The surface of the Acidimicrobiales bacterium dienelactone hydrolase that this binder covers is built mostly from loops, rich in arginine, proline and glycine. The binder, a 63-residue miniprotein, meets it with two helices and the loops that follow them.

The target sequence is: MALSGLILFHGAGGDRDHPLFLALEQQLDVPIGRVNFPYRKKGPGRRPPDRMPKLIKAVNEAVGEAVEEWDLVPTDLAIGGRSMGGRAASMAIAEGLQVGGLVLLSYPLHPPGKPENLRVEHLSELDLPVLLVQGDRDPFGKPDEFIPHLNTIPGTVTEVWLTGPRSGHDPKNREGEIVPAVQDWMANPER

The starting binder sequence is: MSESKLSPRTINKIVDLIAEELDPGDSDEDLKRAVDEYADEAELTDAEAEEILSDLIRKVRSM

The two are predicted to dock like this:
């Protein structure tokens, strides 16, 4: 029914301290995990991202730790992330990870300018509630491009489209819209 | 070495969107991080990422 915890994974250029993650942790009434992928644990400075299998392993490990630490069953837990992090979380679920919900913040449907290079093959495996929060000018995927692929998701999909200024791939200073949307979805993810 | 080169129009759109997402006091390191949020998932070549960053710095510092 309601989701009682959320684990967040950052995008390739980010880390656990993304302002939206901090706002979610500060404002939601449930435990929030903000995870650095292994390549971010190597100290200061920029590092290339880990390859997807290592990212997926990190997602699985973080879920195992949170289930134990927060004393939750896996189906009470949501996972998700920004861009690469959301994609890694969704792929972990498609590979068999059991959780209760998925949050996609700026899902990178395709590389900008390469609309045929779609990252959609695993979406038909997502038999759980999904929240998508996306800017409508995001060059990684526009609303009309998402529709046929979201329709392949067996679970209930809730869409939040950010319009107006700062509606690209990293919609900064919009936490006031995004945090309540995540909170409302977590309270009733199948509606 | 990239399979296809992004058009100048696509590069300019990315630059404009990133610039809109930044705050006036953001450092060059912040700008680089913003480009990095695009780079891997966008399959940018190093040359494309450098061009976007250079264009972005020029745009932001002229504002």
């Amino acid at each position: 029914m309601a989701l009682s915890g959320l684990i967040l994974f950052h995008g390739a250029g980010g880390d656990r301290d993304h302002p939206l993650f901090l706002a979610l942790e500060q404002q939601l009434d449930v435990p929030i995990g903000r995870v650095n992928f292994p390549y971010r644990k190597k100290g200061p400075g920029r590092r290339p991202p880990d390859r997807m299998p290592k990212l997926i392993k990190a997602v699985n490990e973080a879920v195992g730790e949170a289930v134990e630490e927060w004393d939750l069953v896996p189906t009470d837990l949501a996972i998700g992330g920004r861009s690469m992090g959301g994609r890694a979380a969704s792929m972990a679920i498609a590979e068999g990870l059991q959780v209760g919900g998925l949050v996609l913040l700026s899902y990178p449907l395709h590389p900008p300018g390469k609309p045929e290079n779609l990252r959609v093959e695993h979406l038909s495996e997502l038999d759980l509630p999904v929240l998508l929060v996306q800017g409508d000018r995001d060059p990684f995927g526009k609303p009309d491009e998402f529709i046929p692929h979201l329709n392949t998701i067996p679970g209930t999909v809730t869409e939040v489209w950010l319009t107006g200024p700062r509606s690209g791939h990293d919609p900064k200073n919009r936490e006031g819209e995004i945090v309540p949307a995540v909170q409302d979805w977590m309270a009733n993810p199948e509606r | 070495m990239s399979e296809s080169k992004l058009s100048p129009r696509t590069i300019n759109k990315i630059v404009d969107l990133i610039a809109e997402e930044l705050d006036p006091g953001d450092s060059d390191e912040d700008l680089k991080r913003a480009v990095d949020e695009y780079a891997d998932e966008a399959e940018l070549t190093d040359a494309e990422a450098e061009e976007i960053l250079s264009d972005l710095i020029r745009k932001v510092r002229s504002m």

All structures and effects on binding described here are computed rather than measured, and reflect how a structure prediction model judges the interface. Each candidate carries one binder mutation and is compared with the template, the best design up to that point.

The first candidate carries Glu37Ser in helix 2, where the glutamate lies against target Gly13, hydrogen-bonds to the Gly14 backbone and forms a salt bridge with Arg82. The mutation is predicted to weaken binding greatly. Serine only grazes Gly13, Arg82, His169 and Asp170, and probably lacks the reach and charge to replace glutamate.

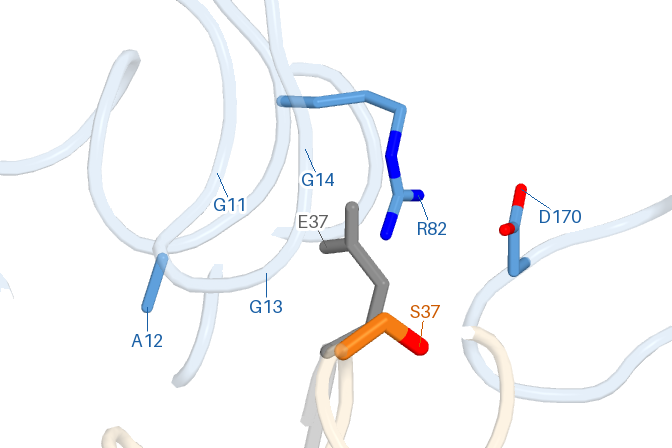
Glu37Ser near target Gly13, Gly14 and Arg82, with the old side chain gray, the new one orange and target residues blue. The close-ups each come from a single predicted structure, whose polar contacts are dashed; the description keeps to bonds found in a majority of the models.

One turn along, Glu41Leu replaces a glutamate that pairs with target Arg87 and Arg119 while resting against Met84, Pro108 and Phe140. The calculation strongly disfavors it. The model cannot place this variant reliably, so its contacts are unknown, although leucine could not preserve the salt bridges.

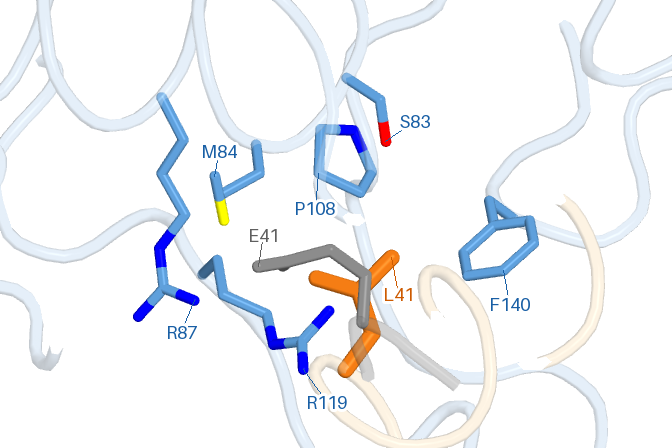
Glu41Leu among target Met84, Arg87, Arg119 and Phe140.

Lys32Gln alters a helix 2 lysine whose positive charge lies close to that of target Arg46. This mutation is computed to be favorable, and the candidate becomes the template. The neutral glutamine settles against Arg46, so the gain may come from better packing, reduced repulsion or both.

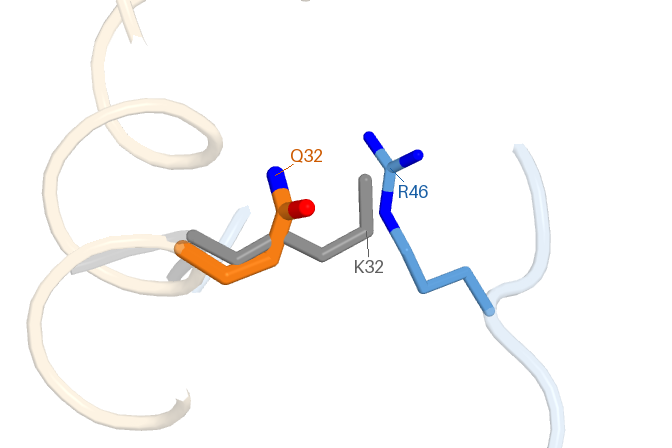
Lys32Gln beside target Arg46.

Tyr38Phe removes the hydroxyl from a helix 2 ring that touches target Phe140 and His169. By the model, the candidate is less likely to bind. Phenylalanine keeps these neighbors and adds Pro112 and Pro139, but contacts shift elsewhere, and binder Glu43 loses its salt bridge to target Lys114. The local packing does not explain the decline.

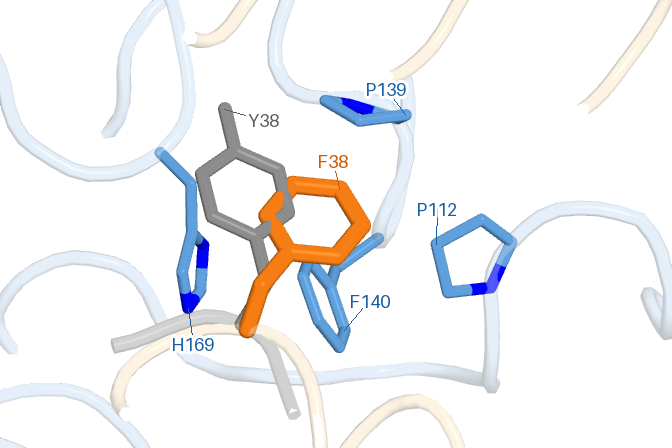
Tyr38Phe with target Pro112, Pro139, Phe140 and His169.

In Asp40Trp, a large aromatic side chain replaces a helix 2 aspartate that touches target Pro49. The change is predicted to strengthen binding and joins Gln32 in the template. Tryptophan spreads across target Ala12, Gly13 and the loop from Arg46 to Pro49. Burying this surface plausibly outweighs the loss of binder Glu43's salt bridges to target Lys114 and Arg119.

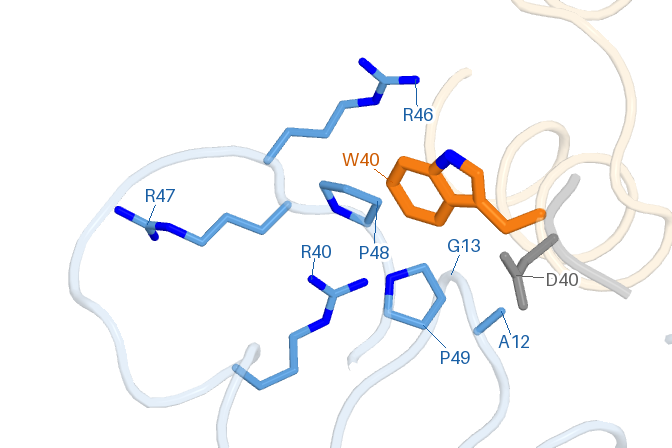
Asp40Trp with target Ala12, Gly13 and Arg46 through Pro49.

Tyr38Phe recurs on this new template, where the tyrosine contacts target Pro139, Phe140 and His169 and also hydrogen-bonds to the His169 backbone. The mutation is again computed to be unfavorable. Phenylalanine sits against Pro112, Pro139 and Phe140 but gives up His169. The missing hydrogen bond may contribute, though it cannot be the whole explanation, since tyrosine is also preferred in the earlier template, which lacks that bond.

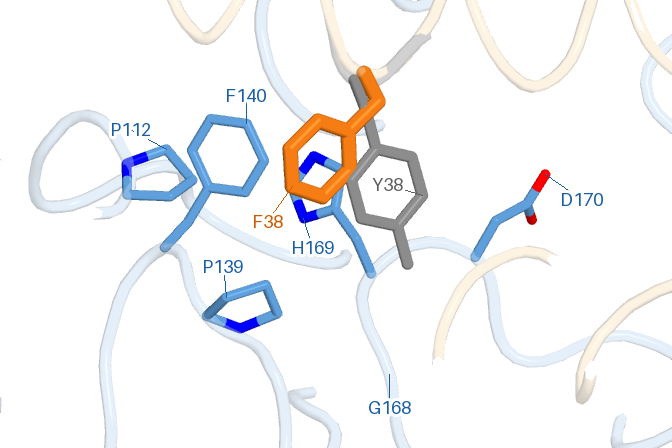
Tyr38Phe near target Pro139, Phe140, His169 and Asp170.

Glu41Gln keeps the approximate shape of the glutamate paired with target Arg87 and Arg119, but removes its charge. It is predicted to be severely damaging. Glutamine still touches Met84 and Phe140 and hydrogen-bonds to Arg87, yet the salt bridges and the Pro108 contact are gone. A neutral amide appears to be a poor substitute for a carboxylate between these arginines.

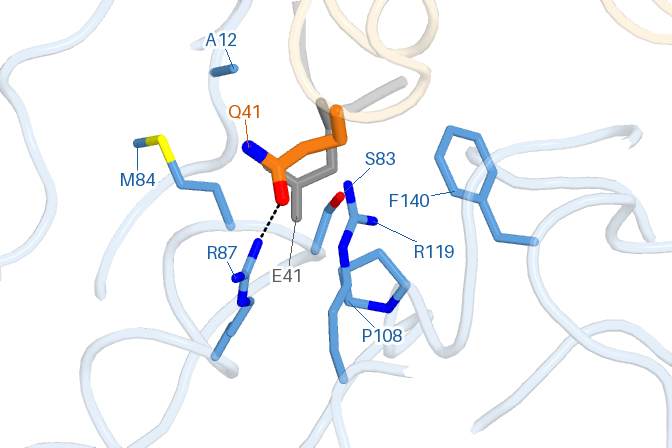
Glu41Gln with target Met84, Arg87, Arg119 and Phe140.

Glu41Gly deletes the same side chain, which also rests on target Met84, Pro108 and Phe140. Predicted binding weakens sharply. Only the hydrogen bond from the residue's backbone to target Arg119 survives, and glycine may also loosen the helix. Leucine, glutamine and glycine all lack negative charge, which is the likeliest common cause of their results.

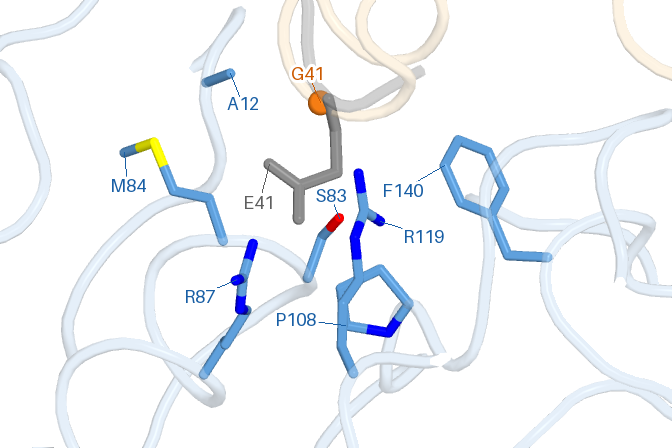
Glu41Gly with target Arg87, Pro108, Arg119 and Phe140.

Gln32Arg returns a positive charge to the position where glutamine leans on target Arg46. The calculation finds little difference, and Gln32 stays. Arginine brings like charges together, as lysine does, but it also packs against Arg46. This suggests that packing, which glutamine and arginine share, explains the earlier gain better than charge removal alone.

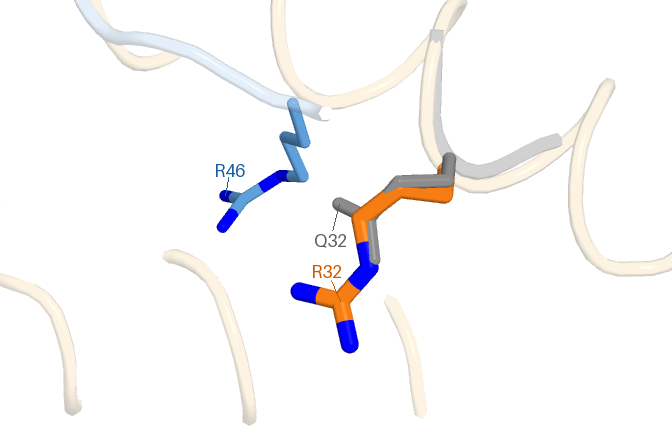
Gln32Arg beside target Arg46.

In helix 1, Glu21Asp shortens a side chain that touches target Asp170 and hydrogen-bonds to the backbone of His169 and Asp170. The mutation is disfavored by the calculation. Aspartate keeps the Asp170 contact without the hydrogen bonds. Because the charge is unchanged, glutamate's extra methylene is probably what lets the carboxylate reach this loop's backbone.

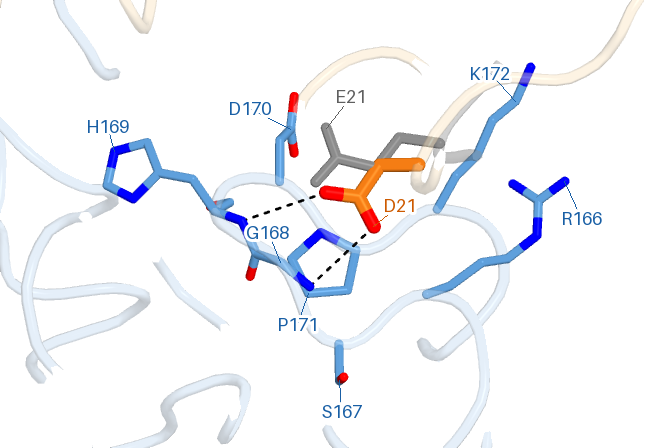
Glu21Asp along the target loop from Arg166 to Lys172.

Thr10Ile makes a helix 1 position that rests on target Pro112 more hydrophobic. It is predicted to be tolerated, without a gain, so the template keeps threonine. Isoleucine touches the same proline and apparently finds nothing further to engage.

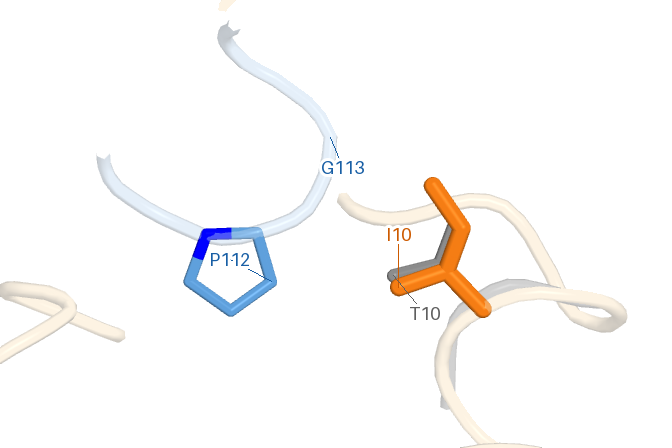
Thr10Ile near target Pro112 and Gly113.

Leu22Lys falls in the loop after helix 1, where the leucine's backbone hydrogen-bonds to target Arg166. Computed binding is about the same, and the mutation is not retained. Lysine merely brushes target Lys172, while the backbone bond and binder Asp23's salt bridge to Arg166 disappear, suggesting that these loop contacts contribute little.

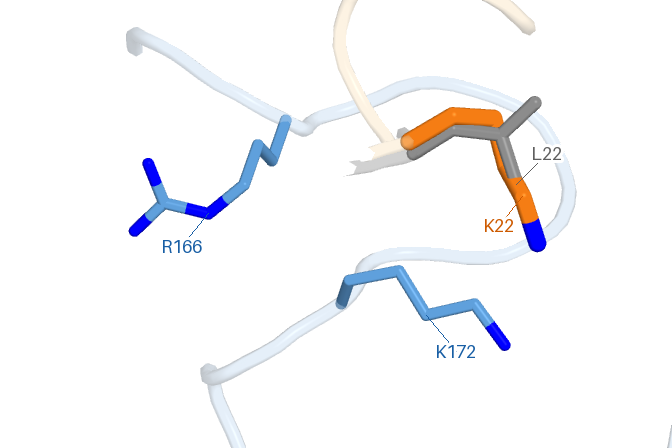
Leu22Lys with target Arg166 and Lys172.

Lys13Phe replaces a helix 1 lysine that sits near the similarly charged target Lys142. By the model, binding is about as likely as before, and Lys13 remains. Phenylalanine removes the charge opposition and meets target Pro139, while binder Thr10 loses touch with target Pro112. These changes may offset one another, or each may simply be minor.

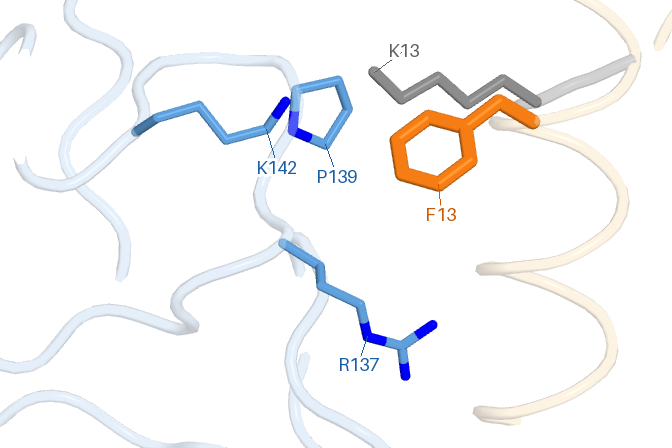
Lys13Phe with target Arg137, Pro139 and Lys142.

Thr10Leu places a longer, differently branched side chain where threonine meets target Pro112. The effect is computed to be neutral, leaving the template unchanged. Leucine, like isoleucine, reproduces the proline contact, so this position seems indifferent to added hydrophobic bulk.

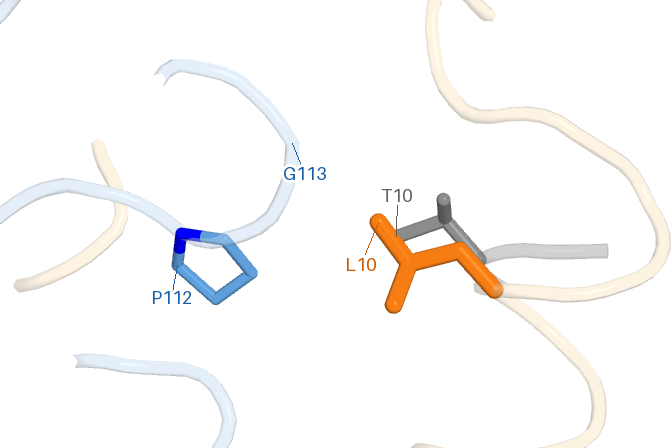
Thr10Leu near target Pro112 and Gly113.

Ala42Pro changes the end of helix 2, where alanine nestles against target Pro112 and Phe140. The model makes this candidate far less likely to bind. Proline keeps those contacts and adds Pro111, but binder Trp40 loses target Gly13 and binder Thr10 loses Pro112. Its rigid ring and missing amide hydrogen may distort the helix next to Glu41.

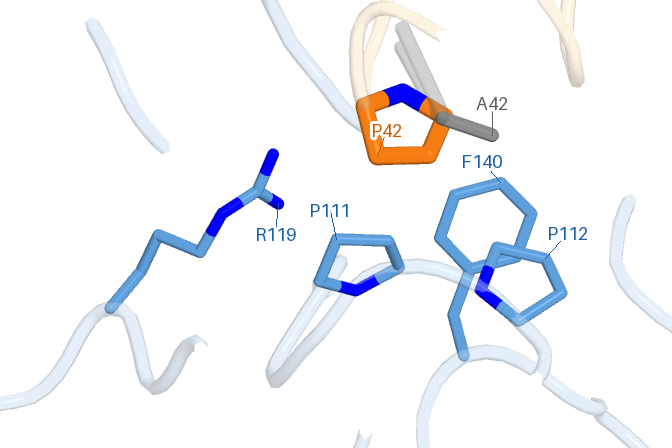
Ala42Pro with target Pro111, Pro112, Arg119 and Phe140.

The best design overall is therefore the template carrying Lys32Gln and Asp40Trp. Its interface is modelled with confidence, and it is predicted to bind better than the starting design.

Its sequence is: MSESKLSPRTINKIVDLIAEELDPGDSDEDLQRAVDEYAWEAELTDAEAEEILSDLIRKVRSM

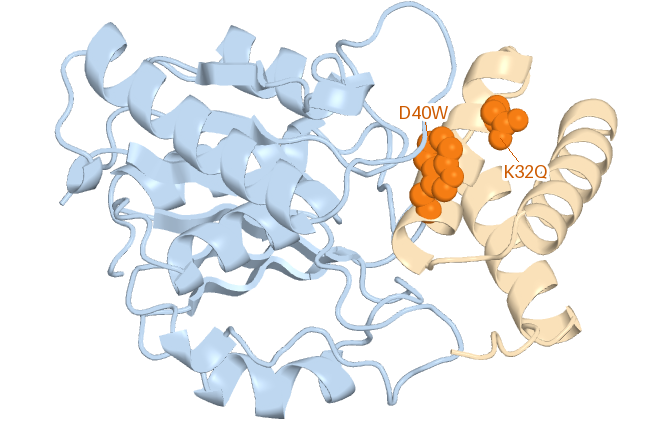
The whole final complex, with the target pale blue, the binder pale orange and the Lys32Gln and Asp40Trp side chains as orange spheres.

The predictions favor a binder whose second helix presents long acidic side chains to the target's arginines: Glu41 to Arg87 and Arg119, and Glu37 to Arg82. Around them, the preferred binder residues are a broad aromatic Trp40 over the target's Arg46 to Pro49 loop, Tyr38 beside target Phe140 and His169, and glutamine or arginine at position 32 to lie against target Arg46. On helix 1, position 21 is best served by a glutamate long enough to reach the target backbone. Binder positions 10, 13 and 22 accept the substitutions tried without benefit. The calculations argue against shortening Glu21 or removing the Tyr38 hydroxyl, and most strongly against neutralizing Glu41, reducing Glu37 to serine or placing proline at position 42.